Design review: a nanobody against a Pseudomonas borbori PFL_4695 family protein

The starting design was a nanobody (VHH) modelled against an integrating conjugative element protein of the PFL_4695 family, with its binding loops lying across hydrophobic strands and the neighbouring loops and helices.

Target sequence: MLPVSSALLSPGNIAPRALNMPGLRPFFLLGGDPRSLSWLRENAARLRAMGAVGLAVEVADSEALSRIRATAPDLVIVPVNGDDIAARLRISHYPVLVTATRLDQ

Starting design: QVQLQESGGGLVQAGGSLRLSCVASGRTSSDALVVWFRQAPGKERKFVAAIYLEATQYAESVKGRFTISRDNAKNTVHLQMNSLKPEDTAVYYCHSRNLLDGNEYWGKGTQVTVSS

Backbone model:
Amino acid sequence: MLPVSSALLSPGNIAPRALNMPGLRPFFLLGGDPRSLSWLRENAARLRAMGAVGLAVEVADSEALSRIRATAPDLVIVPVNGDDIAARLRISHYPVLVTATRLDQ
Amino acid sequence: QVQLQESGGGLVQAGGSLRLSCVASGRTSSDALVVWFRQAPGKERKFVAAIYLEATQYAESVKGRFTISRDNAKNTVHLQMNSLKPEDTAVYYCHSRNLLDGNEYWGKGTQVTVSS
Repeated sequence: MLPVSSALLSPGNIAPRALNMPGLRPFFLLGGDPRSLSWLRENAARLRAMGAVGLAVEVADSEALSRIRATAPDLVIVPVNGDDIAARLRISHYPVLVTATRLDQ
Repeated sequence: QVQLQESGGGLVQAGGSLRLSCVASGRTSSDALVVWFRQAPGKERKFVAAIYLEATQYAESVKGRFTISRDNAKNTVHLQMNSLKPEDTAVYYCHSRNLLDGNEYWGKGTQVTVSS
């Protein structure tokens, strides 16, 4: 349901951090901002290779969502409020890749 | 332990409709990512549609013809397939994945055959 907003998240830098979540399948958080789109473009091949799914956590309308999806059309990217995930993983910024062993930007 | 079971496949003429169901037995989270894939003979398994909470995504080849929906009361995800074409012929699989706990499950698949 659009729009999607995430009060606990904003575009920005995240220092890489180790995780210990065995079995977790990769996913990433992003928004419709220029930083997120540049990151997605640069990382699309890597994200595809690992089978990562995307959560678009700040999306104003269907046109913004289409722009995000068009940047990496082979990936599953769904709009969703990211505040619960942000709280659970102690994340405050996107874009970010989450794997079983790392938070990585 | 979660088990997925697909149903609703079969033989249908081009232009017809089918409704696939993916029923989860056992305890599941309403926030699981559920994806339908399909695999035609001799081809790779391909994405068809996804649902996470109320958000949906469709492969370009099915957009406007297929609708994915979730009935949380019945732990069921549906794929309504309209205006079927022979190129939609495939085994359809549902896949359920919880993002934070690492659990994922596959159904055994259901055959859809569209005759011209």

Numbering is sequential along each chain. The binder's Leu33 (CDR1) and Phe47 (framework) rested on target Val53 and Val76, respectively. CDR2 covered target Leu75 to Val80 and reached Arg69, while CDR3 met target Arg25, Pro26, Phe27, Val53, Leu55 and Arg88.

All structures and effects came from computation, and none was measured in an experiment. Each design made swaps in the best binder so far, called the reference.

1. Swapping aspartate 31 to leucine in CDR1 had a negative predicted effect. The aspartate had no stable target contact, yet the variant could not be placed reliably, so the contacts left the loss unexplained.

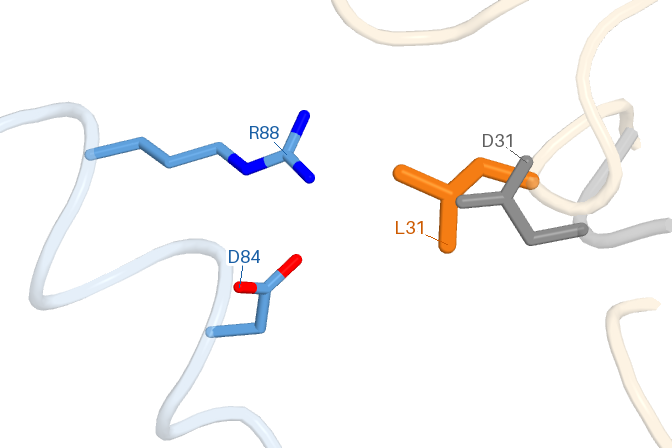
Aspartate 31 to leucine, with the old side chain gray, the new one orange, and target Asp84 and Arg88 blue. These views use one predicted model apiece and draw its polar contacts as dashes; the description keeps to bonds found in a majority of the models.

2. Glutamine 57 to tryptophan in CDR2, with arginine 97 to lysine in CDR3, was predicted to be strongly negative. The glutamine had hydrogen-bonded to the target backbone at Leu75 and Ile77, and the arginine at Arg25 and Pro26. No dependable pose emerged, and the swaps' contributions could not be separated.

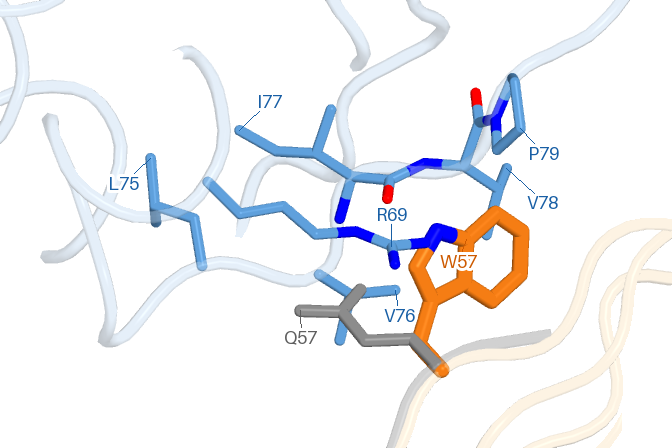
Glutamine 57 to tryptophan, overlaid on the earlier pose near target Arg69, Leu75 and Ile77.

3. For tyrosine 52 to phenylalanine in CDR2, the predicted effect was strongly negative. The tyrosine had lain against target Val78 and Val80, and the variant's placement was uncertain. Those contacts did not explain why removing a hydroxyl cost so much.

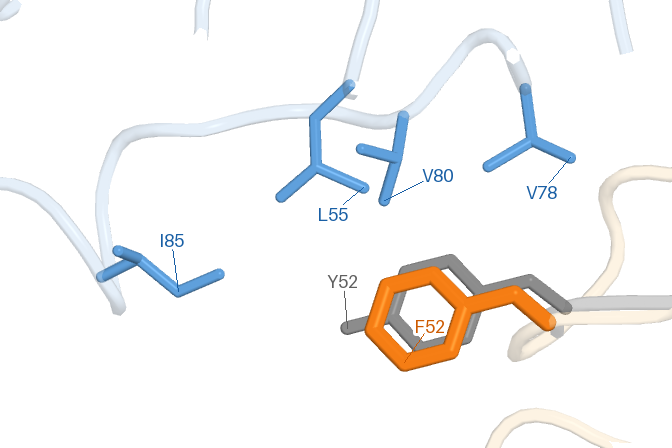
Tyrosine 52 to phenylalanine beside target Leu55, Val78 and Val80.

4. Changing leucine 99 to arginine in CDR3 had a large negative predicted effect. The leucine had touched target Leu55, and the variant found no convincing pose. A long, charged side chain probably suited this hydrophobic strand poorly.

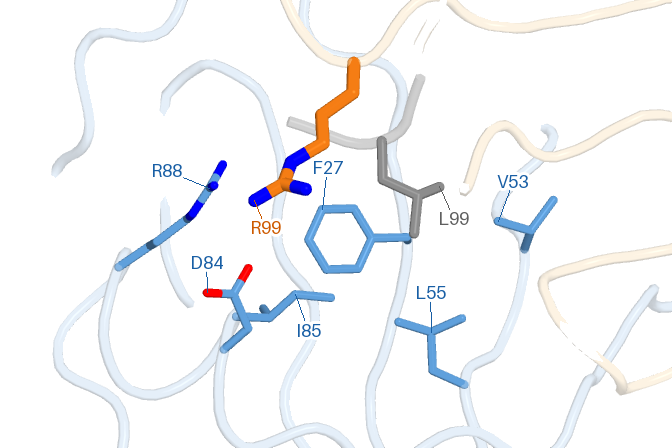
Leucine 99 to arginine, overlaid on the earlier pose near target Phe27 and Leu55.

5. The prediction for arginine 97 to threonine was negative. Threonine still touched target Arg25, but lost Val53 and the backbone hydrogen bonds to Arg25 and Pro26. Those interactions apparently outweighed any relief from separating two positive charges.

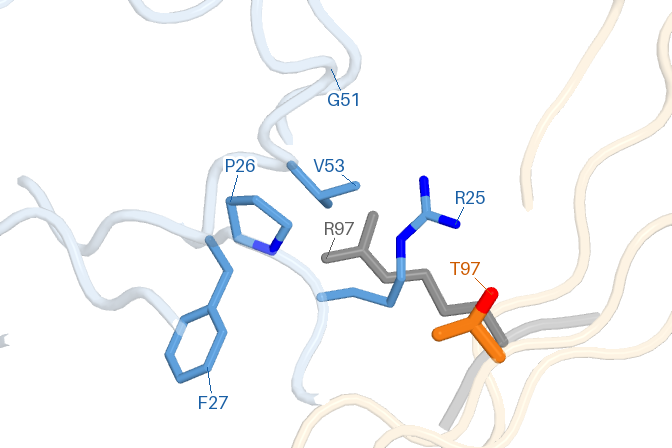
Arginine 97 to threonine beside target Arg25, Pro26 and Val53.

6. Glutamine 57 to methionine had a positive predicted effect, and this design became the reference. Methionine gave up the hydrogen bonds to the target backbone, kept contact with Arg69 and Val76, and added packing against Ile77. A flexible, nonpolar chain seemed the better match for this strand.

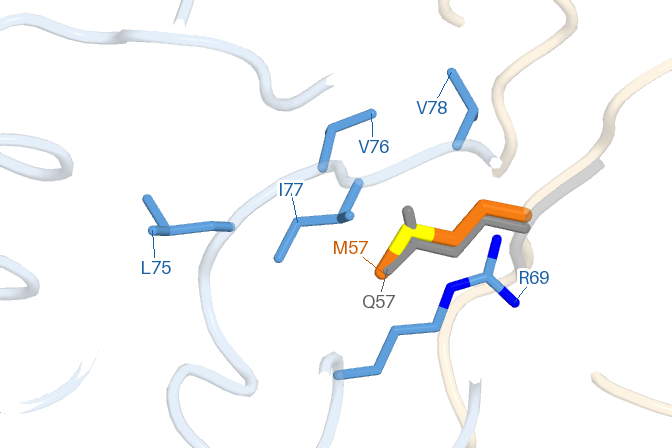
Glutamine 57 to methionine among target Arg69, Val76 and Ile77.

7. With leucine 99 to tyrosine, the prediction was strongly negative. Leucine had nestled against target Phe27 and Leu55 in the reference, whereas the variant had no reliable placement. The ring may have been too bulky for that space.

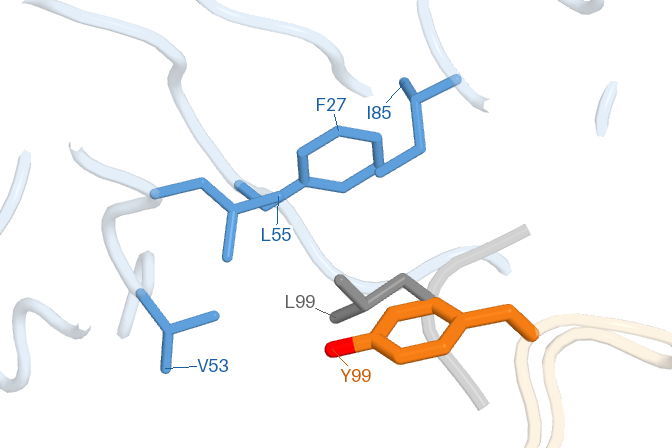
Leucine 99 to tyrosine, overlaid on the earlier pose near target Phe27 and Leu55.

8. Leucine 99 to isoleucine and glycine 102 to serine, both in CDR3, gave a positive predicted effect and were carried forward. Isoleucine kept target Phe27 but lost Leu55. Serine settled against target Gly23, where glycine had only grazed Gly23 and Leu24. Either swap could have supplied the gain.

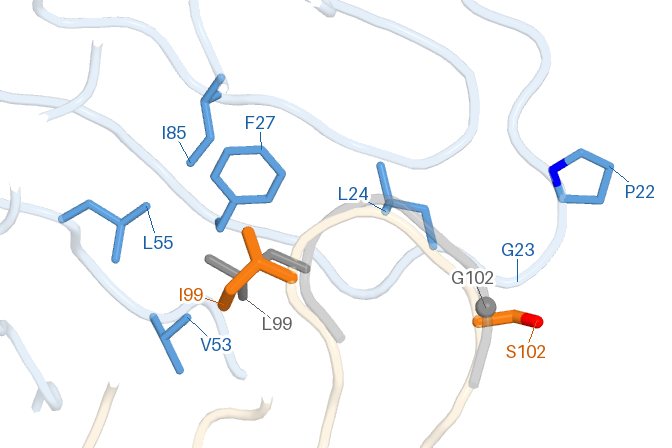
Leucine 99 to isoleucine and glycine 102 to serine, with target Gly23, Phe27 and Leu55.

9. Pairing leucine 100 to isoleucine with serine 102 to arginine in CDR3 was negative in prediction. Isoleucine retained target Ile85 and Arg88 but lost Phe27 and Leu89. Arginine spread along target Met21 to Leu24, hydrogen-bonding to the Pro22 backbone. Binder Ile99 also reached target Leu55, and binder Asp101 formed a salt bridge with target Arg88. The lost hydrophobic packing may have outweighed these additions, though neither swap was tested alone.

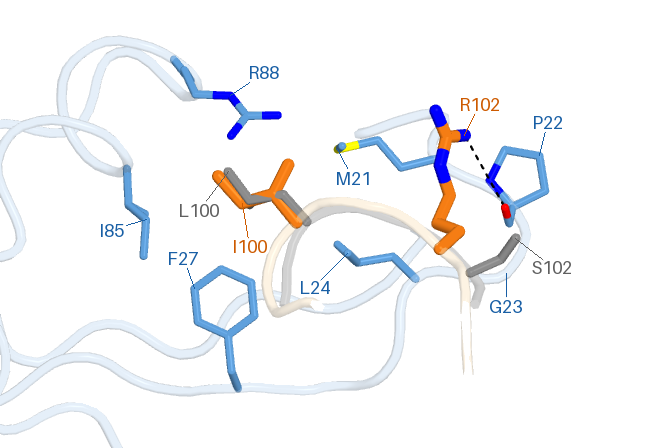
Leucine 100 to isoleucine and serine 102 to arginine, with target Pro22, Phe27 and Arg88.

10. Leucine 53 to arginine in CDR2 produced a positive predicted effect and joined the reference. Leucine had lacked a consistent partner. Arginine formed a salt bridge with target Asp84 and a hydrogen bond to the Asn81 backbone, which likely turned an idle position into a polar anchor.

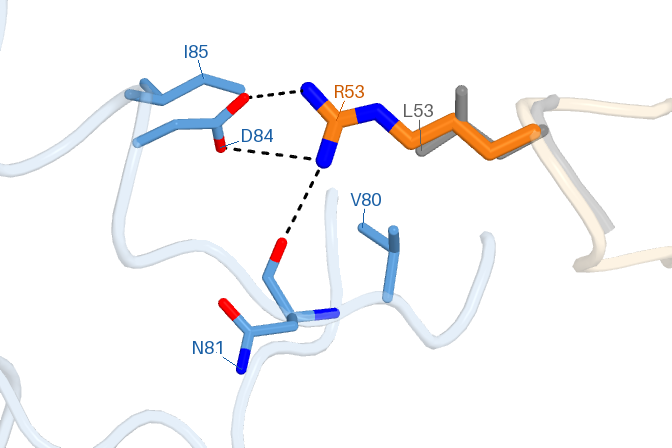
Leucine 53 to arginine beside target Asn81 and Asp84.

11. Arginine 97 to tyrosine drew a strongly negative prediction. The ring leaned on target Arg25 without replacing arginine's backbone hydrogen bonds, a plausible cause of the loss. A new salt bridge between binder Asp101 and target Arg88 did not compensate.

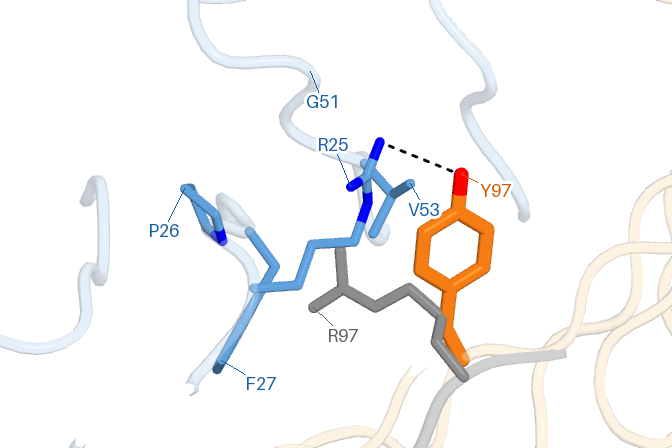
Arginine 97 to tyrosine beside target Arg25 and Pro26.

12. When arginine 97 to aspartate was combined with serine 102 to leucine, the predicted effect was strongly negative. Aspartate touched target Arg25 but made no salt bridge, and the backbone hydrogen bonds vanished. Leucine traded target Gly23 for Met21 and Leu24. Elsewhere the binder gained contacts with target Arg25 and Arg88 but lost its salt bridge to Asp84, suggesting a wider shift.

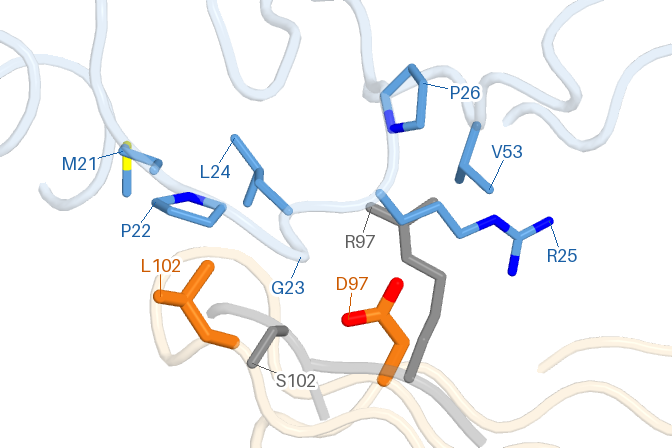
Arginine 97 to aspartate and serine 102 to leucine, with target Met21, Leu24 and Arg25.

13. Alanine 55 to tryptophan plus threonine 56 to phenylalanine in CDR2 had a large negative predicted effect. Tryptophan kept alanine's contact with target Pro79, hydrogen-bonded to its backbone and reached Met1, Leu2 and Val4. Threonine had barely met the target, whereas the phenylalanine backbone bonded to Arg69. However, the binder lost packing from Tyr52 to target Leu55 and from Leu100 to target Leu89, along with its Arg53 salt bridge. The added bulk may have displaced more useful contacts.

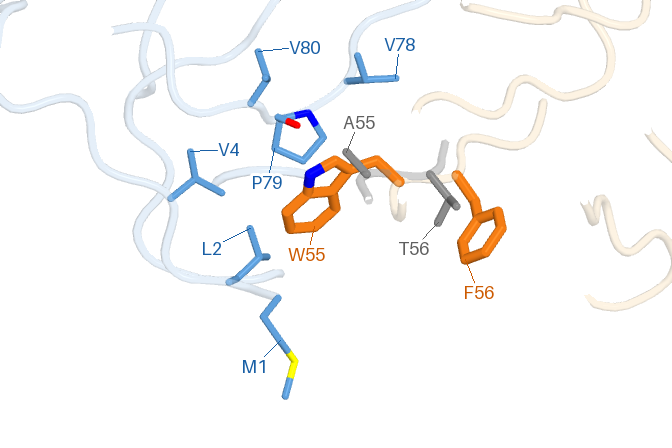
Alanine 55 to tryptophan and threonine 56 to phenylalanine, with target Met1, Leu2, Val4 and Pro79.

14. For leucine 33 to lysine together with arginine 53 to proline, the prediction was strongly negative. No trustworthy pose remained. Lysine put a charge where leucine had met target Val53, and proline removed the side chain that had bonded to target Asn81 and Asp84. Either could have been responsible.

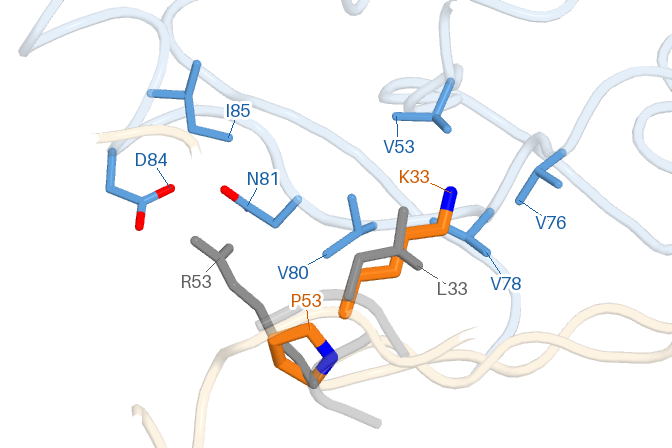
Leucine 33 to lysine and arginine 53 to proline, overlaid on the earlier pose near target Val53, Asn81 and Asp84.

15. Methionine 57 to tyrosine with isoleucine 99 to tryptophan was predicted to have a strongly negative effect. Methionine had fitted against target Leu65, Arg69, Ile77 and Val78, and isoleucine against Phe27. Like earlier designs with rings at either position, this one could not be placed with confidence, possibly because of crowding.

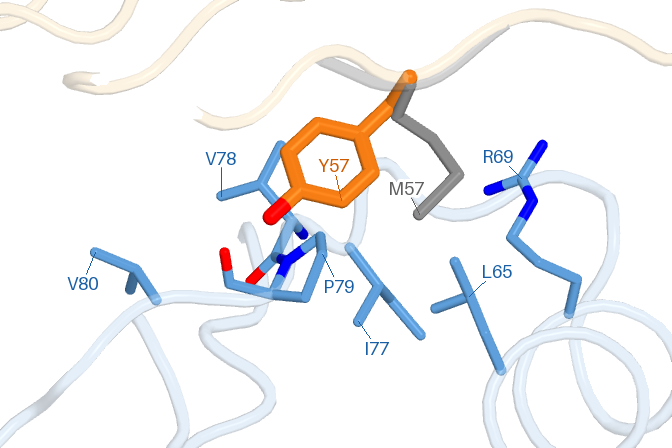
Methionine 57 to tyrosine, overlaid on the earlier pose near target Leu65, Arg69 and Ile77.

16. Combining tyrosine 52 to phenylalanine with alanine 55 to glycine had a positive predicted effect, making this the reference. Phenylalanine kept target Leu55, Val78 and Val80, glycine loosened the contact with Pro79, and binder Arg53 gained packing against target Val80. The same phenylalanine swap had fared badly in design 3, so its effect apparently depended on the glycine, the swaps adopted in between, or both.

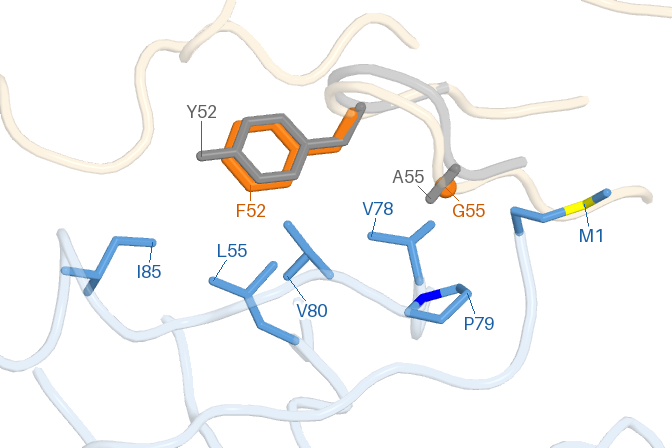
Tyrosine 52 to phenylalanine and alanine 55 to glycine, with target Leu55, Val78, Pro79 and Val80.

17. On its own, arginine 97 to lysine gave a negative predicted effect. Lysine preserved the charge and still touched target Arg25, but lost Val53 and the backbone hydrogen bonds. This suggested that arginine's broad guanidinium group offered something charge alone could not.

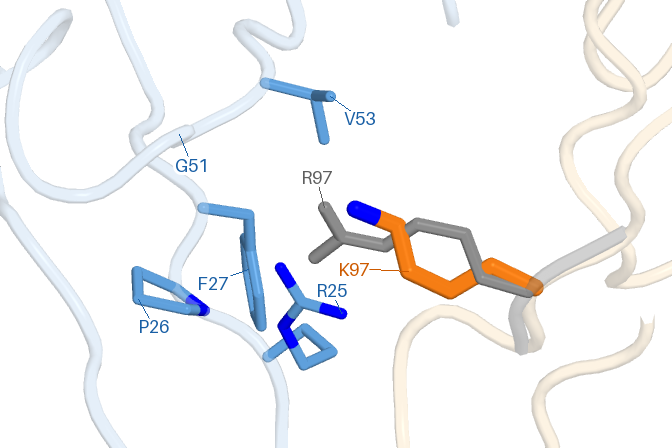
Arginine 97 to lysine beside target Arg25, Pro26 and Val53.

Design 16 was the best overall, with a large positive predicted effect relative to the start. It carried Phe52, Arg53, Gly55, Met57, Ile99 and Ser102, and its interface was modelled with confidence.

Final design: QVQLQESGGGLVQAGGSLRLSCVASGRTSSDALVVWFRQAPGKERKFVAAIFREGTMYAESVKGRFTISRDNAKNTVHLQMNSLKPEDTAVYYCHSRNILDSNEYWGKGTQVTVSS

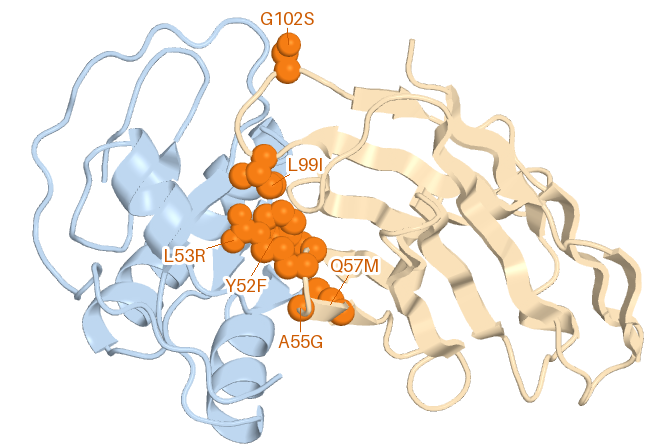
The whole final complex, with the target pale blue, the binder pale orange and side chains that differ from the start as orange spheres.

The predictions favored a closely fitted hydrophobic face with polar anchors. Binder Leu33, Phe47, Phe52 and a flexible Met57 covered the target's strands, while aliphatic Ile99 and Leu100 met target Phe27, with the leucine also reaching target Ile85, Arg88 and Leu89. Binder Arg53 paired with target Asp84, and binder Glu104 with target Arg25. Binder Arg97 bonded to the target backbone at Arg25 and Pro26, and outperformed every replacement tried.

The predictions disfavored arginine or aromatic rings at binder position 99. On the weaker evidence of paired swaps, they also favored keeping positions 55 and 102 small and avoiding rings at 56 and 57. Extra contacts at the rim brought no predicted gain when existing packing or polar anchors were lost along the way.